Interviewer: What is the target, and where does the binder sit on it?

Designer: It is a bacterial NIPSNAP domain-containing protein. The binder, a 93-residue minibinder, lies against a site made largely of loops, with helices alongside. Every structure and outcome here is computed, so better and worse refer to predictions, not measured affinities.

Interviewer: The target sequence is: MTIAAAPTPPEEIIELRRYRLRPGQRETLIDLFDAEFIVPQEAAGMRVIGQFRDLDDSESFTWFRGFPTMDARRQALADFYGGPVWQQHGPAANVTMVNSDNVLLLRPAYLGGGLPCLPRRSADSPAVIEVAVASLAPGGETDFAAAFRAEAAPRLAALGAGLLGALVTERSPNSFPRLPVREGESTFVWVAEFATSAAYDAHRARRTADPLWRDTIFPALDRRLWRPLEILRLSPTRGSALGSYASAIQR

The starting binder is: MRSAEEFLEELIERMRRRIRELPEEAREIAERKFPWLKEHLRAQLRWKMRRRGRRGYSDDDFDEEEYEEEFERFMEYIMRQAGGGRRSRRYQQ

Here is the predicted structure of the unmutated complex.
Amino acid sequence: MTIAAAPTPPEEIIELRRYRLRPGQRETLIDLFDAEFIVPQEAAGMRVIGQFRDLDDSESFTWFRGFPTMDARRQALADFYGGPVWQQHGPAANVTMVNSDNVLLLRPAYLGGGLPCLPRRSADSPAVIEVAVASLAPGGETDFAAAFRAEAAPRLAALGAGLLGALVTERSPNSFPRLPVREGESTFVWVAEFATSAAYDAHRARRTADPLWRDTIFPALDRRLWRPLEILRLSPTRGSALGSYASAIQR
Amino acid sequence: MRSAEEFLEELIERMRRRIRELPEEAREIAERKFPWLKEHLRAQLRWKMRRRGRRGYSDDDFDEEEYEEEFERFMEYIMRQAGGGRRSRRYQQ
Repeated sequence: MTIAAAPTPPEEIIELRRYRLRPGQRETLIDLFDAEFIVPQEAAGMRVIGQFRDLDDSESFTWFRGFPTMDARRQALADFYGGPVWQQHGPAANVTMVNSDNVLLLRPAYLGGGLPCLPRRSADSPAVIEVAVASLAPGGETDFAAAFRAEAAPRLAALGAGLLGALVTERSPNSFPRLPVREGESTFVWVAEFATSAAYDAHRARRTADPLWRDTIFPALDRRLWRPLEILRLSPTRGSALGSYASAIQR
Repeated sequence: MRSAEEFLEELIERMRRRIRELPEEAREIAERKFPWLKEHLRAQLRWKMRRRGRRGYSDDDFDEEEYEEEFERFMEYIMRQAGGGRRSRRYQQ
């Protein structure tokens, strides 16, 4: 049975958050996050979009959260981090972390580029999420996004990628300075899903060998970067809305 | 023992010297892109220094090897872009 695709917010502030954790502490943080932090963040007005283990770094936890506006972000973060759940459980979360400041503030690159709104699940998932981060010269987001939309996105999809989002830097000043973000950068981020690790590996092999991608599309994107494209290979946690299709799938 | 700021400025000067020694095509590409890498590294350092001691953040979070690796990835990337327009099958795509 096919379920209609979840709506994609046309305007949203999205944080991509990548934490470096102490050795052996990733599952401790994930358990705490799933038990204590999803519902209260949503009650404060945030969207907890998805959470992931990095399959190439056992000490890395990656996740997205969303807000309607930068001002809404300020208020929601003040309410959550000033609230009783964080007061009670925040210290336990903080002791798992070496560094929680690798945060990008993003927004949809174009209509339809936002991340889907999916119901929270509590289920294991074999899916793999690819997050690609492109580092651009200042102001390069619009041109990169246009090239991605016109050429790269259709080809990735033709090669089997389930595209979920295309995001660019939100240039507004950080609305909650108590939590640092990476400032002064221009980035483009794409998000794609694959049914399994095997499907992702097969996709990457096909992509690398594809003459159109290899010889034309990727080189054109790559010349816009000032450093190599960064690719994350991610596995959804049980509590992640994004990447959890197994029992009540929306697109 | 040098400060983090002194280390970074010494690294930047080493990077500038290595860029000057590149073949012409690679040097031209690097000179266009290096200002962005340089500003990125400086901004990252300022950011880390502002946070020292605020959330248990410590000087141990400053890792010279991380910055050295960033430079080496930059140089590798420049050389691949300069290599006649052809890319290795193994290049990150």

How do they meet?

Designer: Binder helix 2 places K33, W36, L37 and H40 against target W226, while its W47 and R51 reach target D101 and P180. Helix 3 meets the target between D222 and P228, and the binder's tail touches target F218. Each step makes substitutions in the parent, meaning the best design so far, and is compared with it.

Interviewer: Does E70F make this binder stickier to the target?

Designer: No, it is predicted to be far less sticky. In the parent, E70 on helix 3 forms a salt bridge with target R227. Phenylalanine has no charge to offer that arginine, which probably explains the loss, though the variant has no reliable pose to inspect. E70 stays.

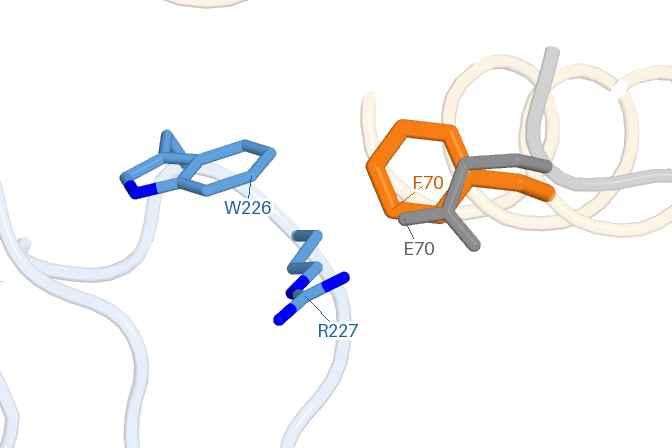
E70F overlaid on the parent's pose near target W226 and R227, with the old side chain gray, the new one orange and target residues blue. In every panel, a dashed line is a polar contact in that particular model; a bond that most other predictions lack is treated as absent in the text.

Interviewer: What is the expected effect of Y77N on binding?

Designer: It is expected to diminish binding. Y77, on helix 3, hydrogen-bonds to target D222 and the backbones of D222 and L225, and rests against D222, W226, R227 and P228. With asparagine, the binder cannot be placed with confidence. A small polar side chain may be a poor replacement for the ring's packing. The parent is unchanged.

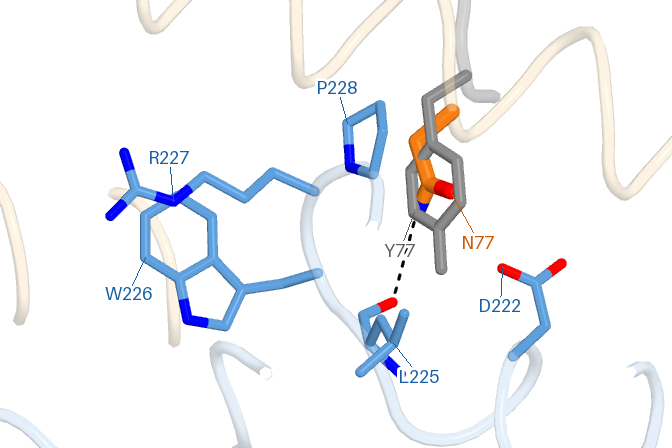
Y77N beside target D222, L225, W226, R227 and P228.

Interviewer: With W47E, would the binder hold the target more firmly?

Designer: No, less firmly, by prediction. W47 on helix 2 lies against target D101, P180 and V181. The variant's position is uncertain, but glutamate would remove a broad ring and bring negative charge near D101, and either could hurt. W47 is kept.

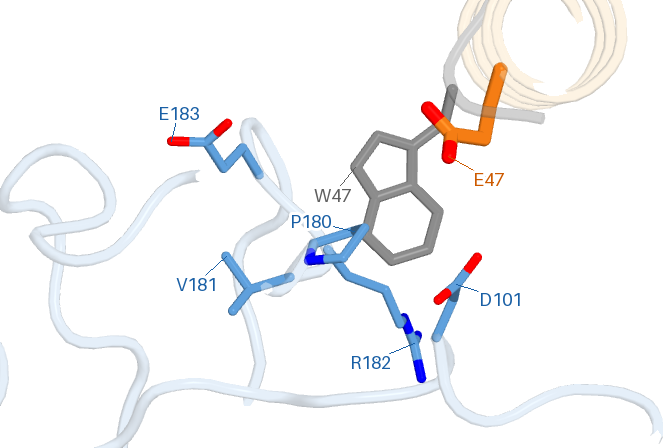
W47E with target D101 and P180 through E183.

Interviewer: Might Y91K+Q93N be expected to bind more poorly?

Designer: Yes, poorer binding is expected. Both positions are in the binder's tail. Y91 has no lasting contact, while Q93 leans on target F218 and hydrogen-bonds through its backbone to target R207. No dependable arrangement emerges for the variant, and the blame cannot be assigned to one substitution. Neither is carried forward.

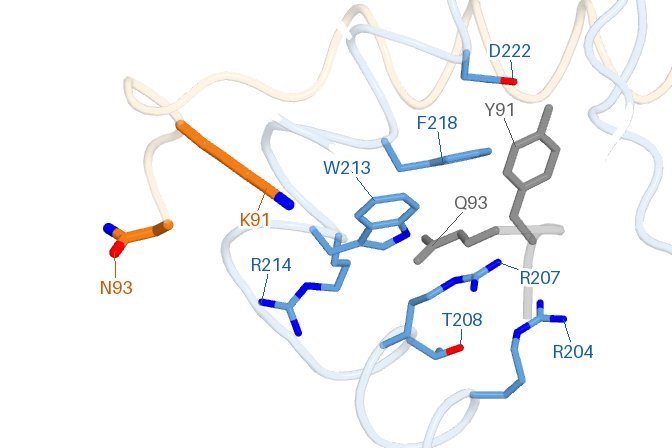
Y91K+Q93N overlaid on the parent's pose, near target residues including R207 and F218.

Interviewer: Is Y77V likely to gain or lose affinity?

Designer: It is likely to gain, by a large predicted margin. Valine gives up the tyrosine's hydrogen bonds and its contact with target D222, but still fits against W226, R227 and P228. Elsewhere, binder H40 gains a hydrogen bond to target E185, and binder Q81 loses one to D222. Binder R73 now touches P228, though it also approaches the like charge of R227.

Since asparagine does worse here, smaller size alone is not enough. I infer that a compact, nonpolar side chain keeps the useful packing while letting the helices settle differently. This variant becomes the parent.

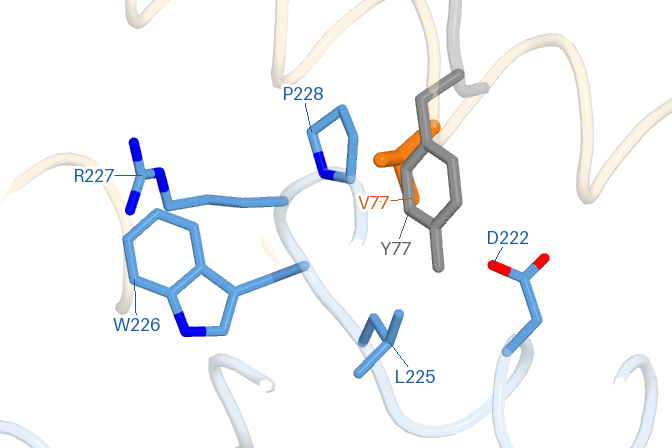
Y77V beside target D222, L225, W226, R227 and P228.

Interviewer: Is R80N favourable or unfavourable for binding?

Designer: Unfavourable, as modelled. R80 on helix 3 makes a salt bridge with target D222, which the shorter, neutral asparagine only grazes. Binder Y91 comes to rest against D222, but apparently does not make up for the lost charge pair. R80 remains.

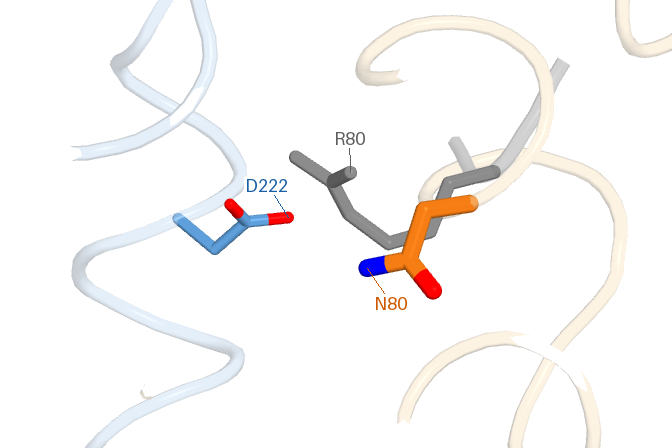
R80N next to target D222.

Interviewer: Does R80Y+Q92W make the binder stickier?

Designer: No, the prediction is much less sticky. Tyrosine cannot keep R80's salt bridge to target D222, and tryptophan adds bulk in the tail where Q92 only brushes target F218 and I231. The variant has no trustworthy pose. Losing the bridge fits the previous step, but the tryptophan may contribute too. Both are dropped.

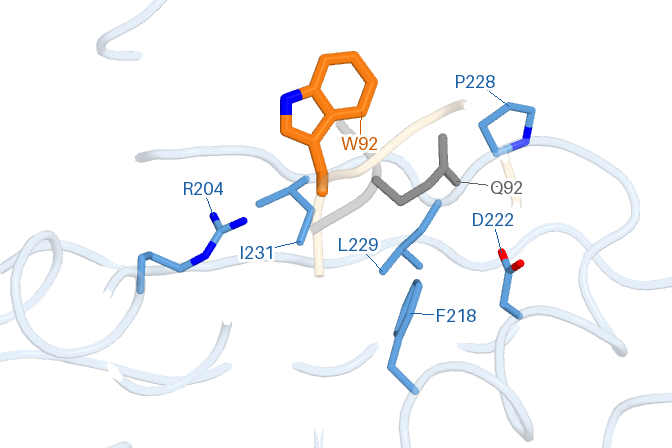
Q92W among target residues including F218, D222 and I231.

Interviewer: What effect is expected from Q92N?

Designer: Essentially no effect on predicted binding. Where glutamine skims target F218 and I231, asparagine sits against I231, and binder Q93 loses a backbone hydrogen bond to target R204. The gain and loss may cancel. The parent keeps Q92.

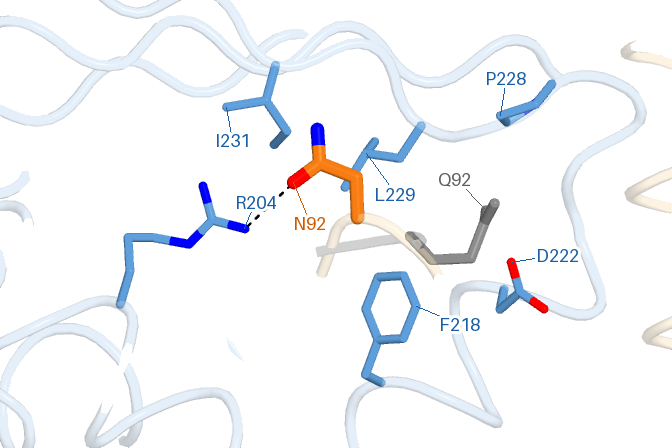
Q92N near target residues including R204, F218 and I231.

Interviewer: Would K33F+H40Q give a firmer hold?

Designer: No, the computed hold is far weaker. Both parent residues are on helix 2 and press against target W226. K33 also hydrogen-bonds to the target backbone at R223 and L225, and H40 to target E185. Phenylalanine cannot donate lysine's hydrogen bonds, and glutamine removes a ring from beside W226. Either could matter, but they change together and the resulting pose is unclear. The parent stands.

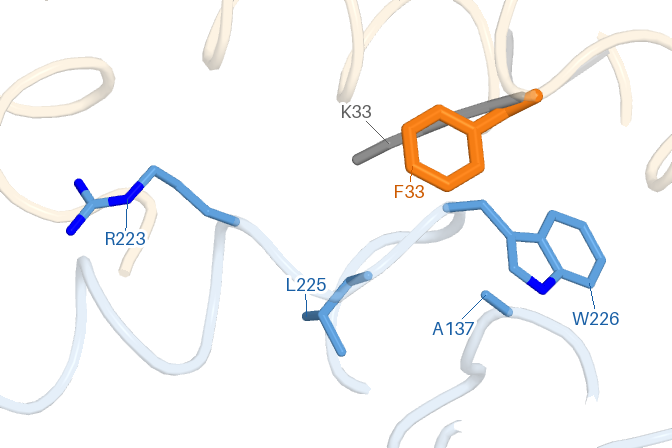
K33F overlaid on the parent's pose, with target A137, R223, L225 and W226.

Interviewer: Might W36Y+Y91V be expected to bind more poorly?

Designer: No, it is expected to bind better. On helix 2, tyrosine covers the same target residues as tryptophan: A137, P138 and W226. In the tail, V91 nestles against target F218, whereas Y91 has no consistent partner. Binder Q93 loses its backbone hydrogen bond to target R204. The new nonpolar contact may help, as may the smaller ring at 36, but neither substitution is tested alone. Both enter the parent.

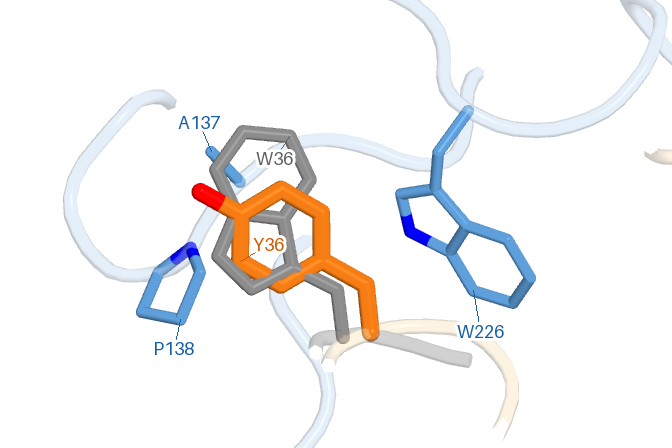
W36Y against target A137, P138 and W226.

Interviewer: Assess whether H40F is likely to gain or lose affinity.

Designer: It is predicted to gain. In this parent, H40 on helix 2 only lies against target W226, no longer showing the hydrogen bond to E185. Phenylalanine contacts target E185, W226 and R227. Its larger, nonpolar ring probably fills the space better, since even charged neighbours have carbon segments to pack against. Binder R51 loses its packing against target D101 but keeps their salt bridge. F40 joins the parent.

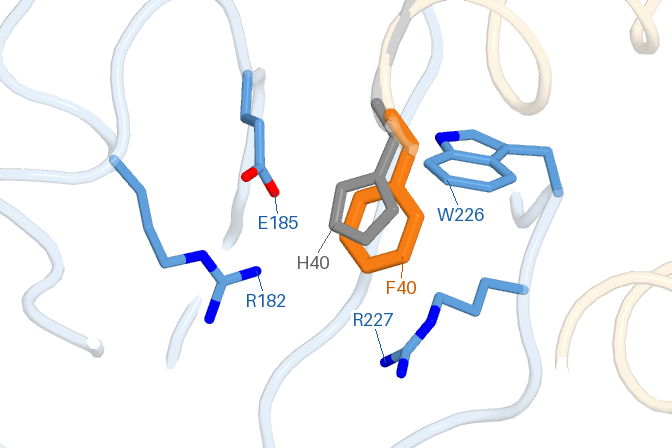
H40F with target R182, E185, W226 and R227.

Interviewer: Is R51K favourable or unfavourable?

Designer: Neither; it looks neutral in the prediction. R51 on helix 2 pairs with the charge of target D101, while lysine instead hydrogen-bonds to the backbone of target V98. One polar contact seems to stand in for the other. The parent retains R51.

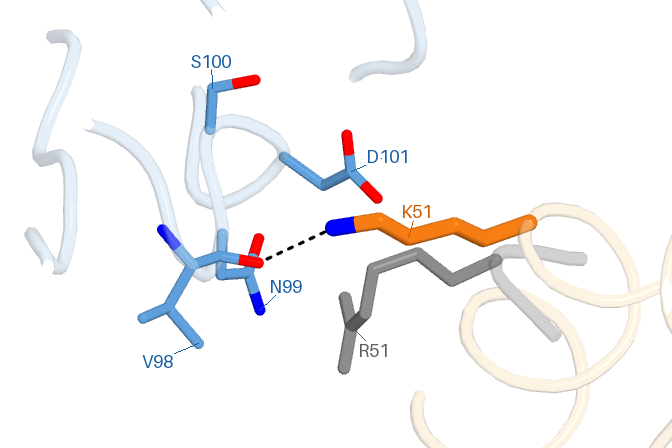
R51K beside target V98, N99, S100 and D101.

Interviewer: Does Q81R make the binder stickier?

Designer: No, it is modelled as less sticky. Q81 on helix 3 hydrogen-bonds to the target backbone at D222 and L225 and rests on R223. Arginine still rests there, but bonds to the backbone of R223 instead. The shorter amide may match this backbone better, and positive charge beside R223 may be unwelcome. Q81 stays.

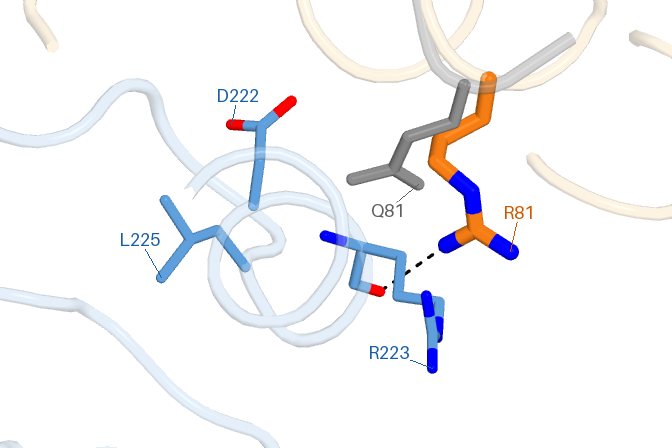
Q81R with target D222, R223 and L225.

Interviewer: What is the expected effect of Y36E?

Designer: It is expected to diminish binding greatly. Y36 on helix 2 covers target A137, P138 and W226, and with glutamate no convincing pose is found. That largely nonpolar patch accepts tryptophan or tyrosine, so it probably needs a broad surface and tolerates a charge poorly. Y36 is kept.

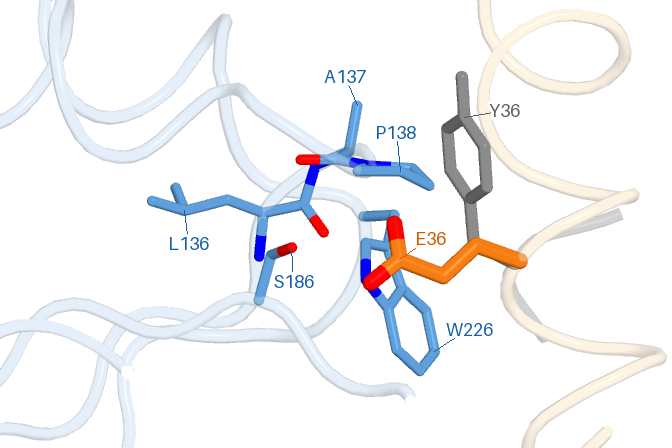
Y36E overlaid on the parent's pose, near target residues including A137, P138 and W226.

Interviewer: Which design is best overall?

Designer: The one carrying W36Y+H40F+Y77V+Y91V. It is predicted to bind far better than the start, and its interface is modelled with confidence.

Its sequence is: MRSAEEFLEELIERMRRRIRELPEEAREIAERKFPYLKEFLRAQLRWKMRRRGRRGYSDDDFDEEEYEEEFERFMEVIMRQAGGGRRSRRVQQ

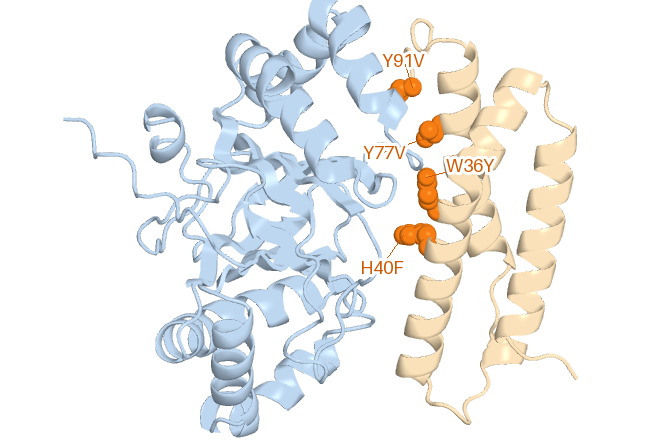
The whole final complex, with the target pale blue, the binder pale orange and side chains that differ from the start as orange spheres.

Interviewer: What does this target want from a binder?

Designer: The predictions favour close, mostly nonpolar packing around target W226, supplied by binder K33, Y36, L37, F40, F74 and V77. Among the residues tried, they prefer an aromatic ring at 36, phenylalanine at 40 and compact valine at 77. Further along helix 2 they favour keeping W47, which ends up against target R182.

Around that core, they favour matched charges, with binder E70 facing target R227 and binder R80 facing target D222. Binder Q81 and K33 donate hydrogen bonds to the target backbone, although K33 is never changed alone. In the tail, V91 and Q93 meet target F218, with their separate contributions unresolved. There is some latitude for lysine at 51 and asparagine at 92.

What the predictions disfavour is removing the charge at 70 or 80, replacing the ring at 36 or 47 with glutamate, and putting asparagine at 77 or arginine at 81.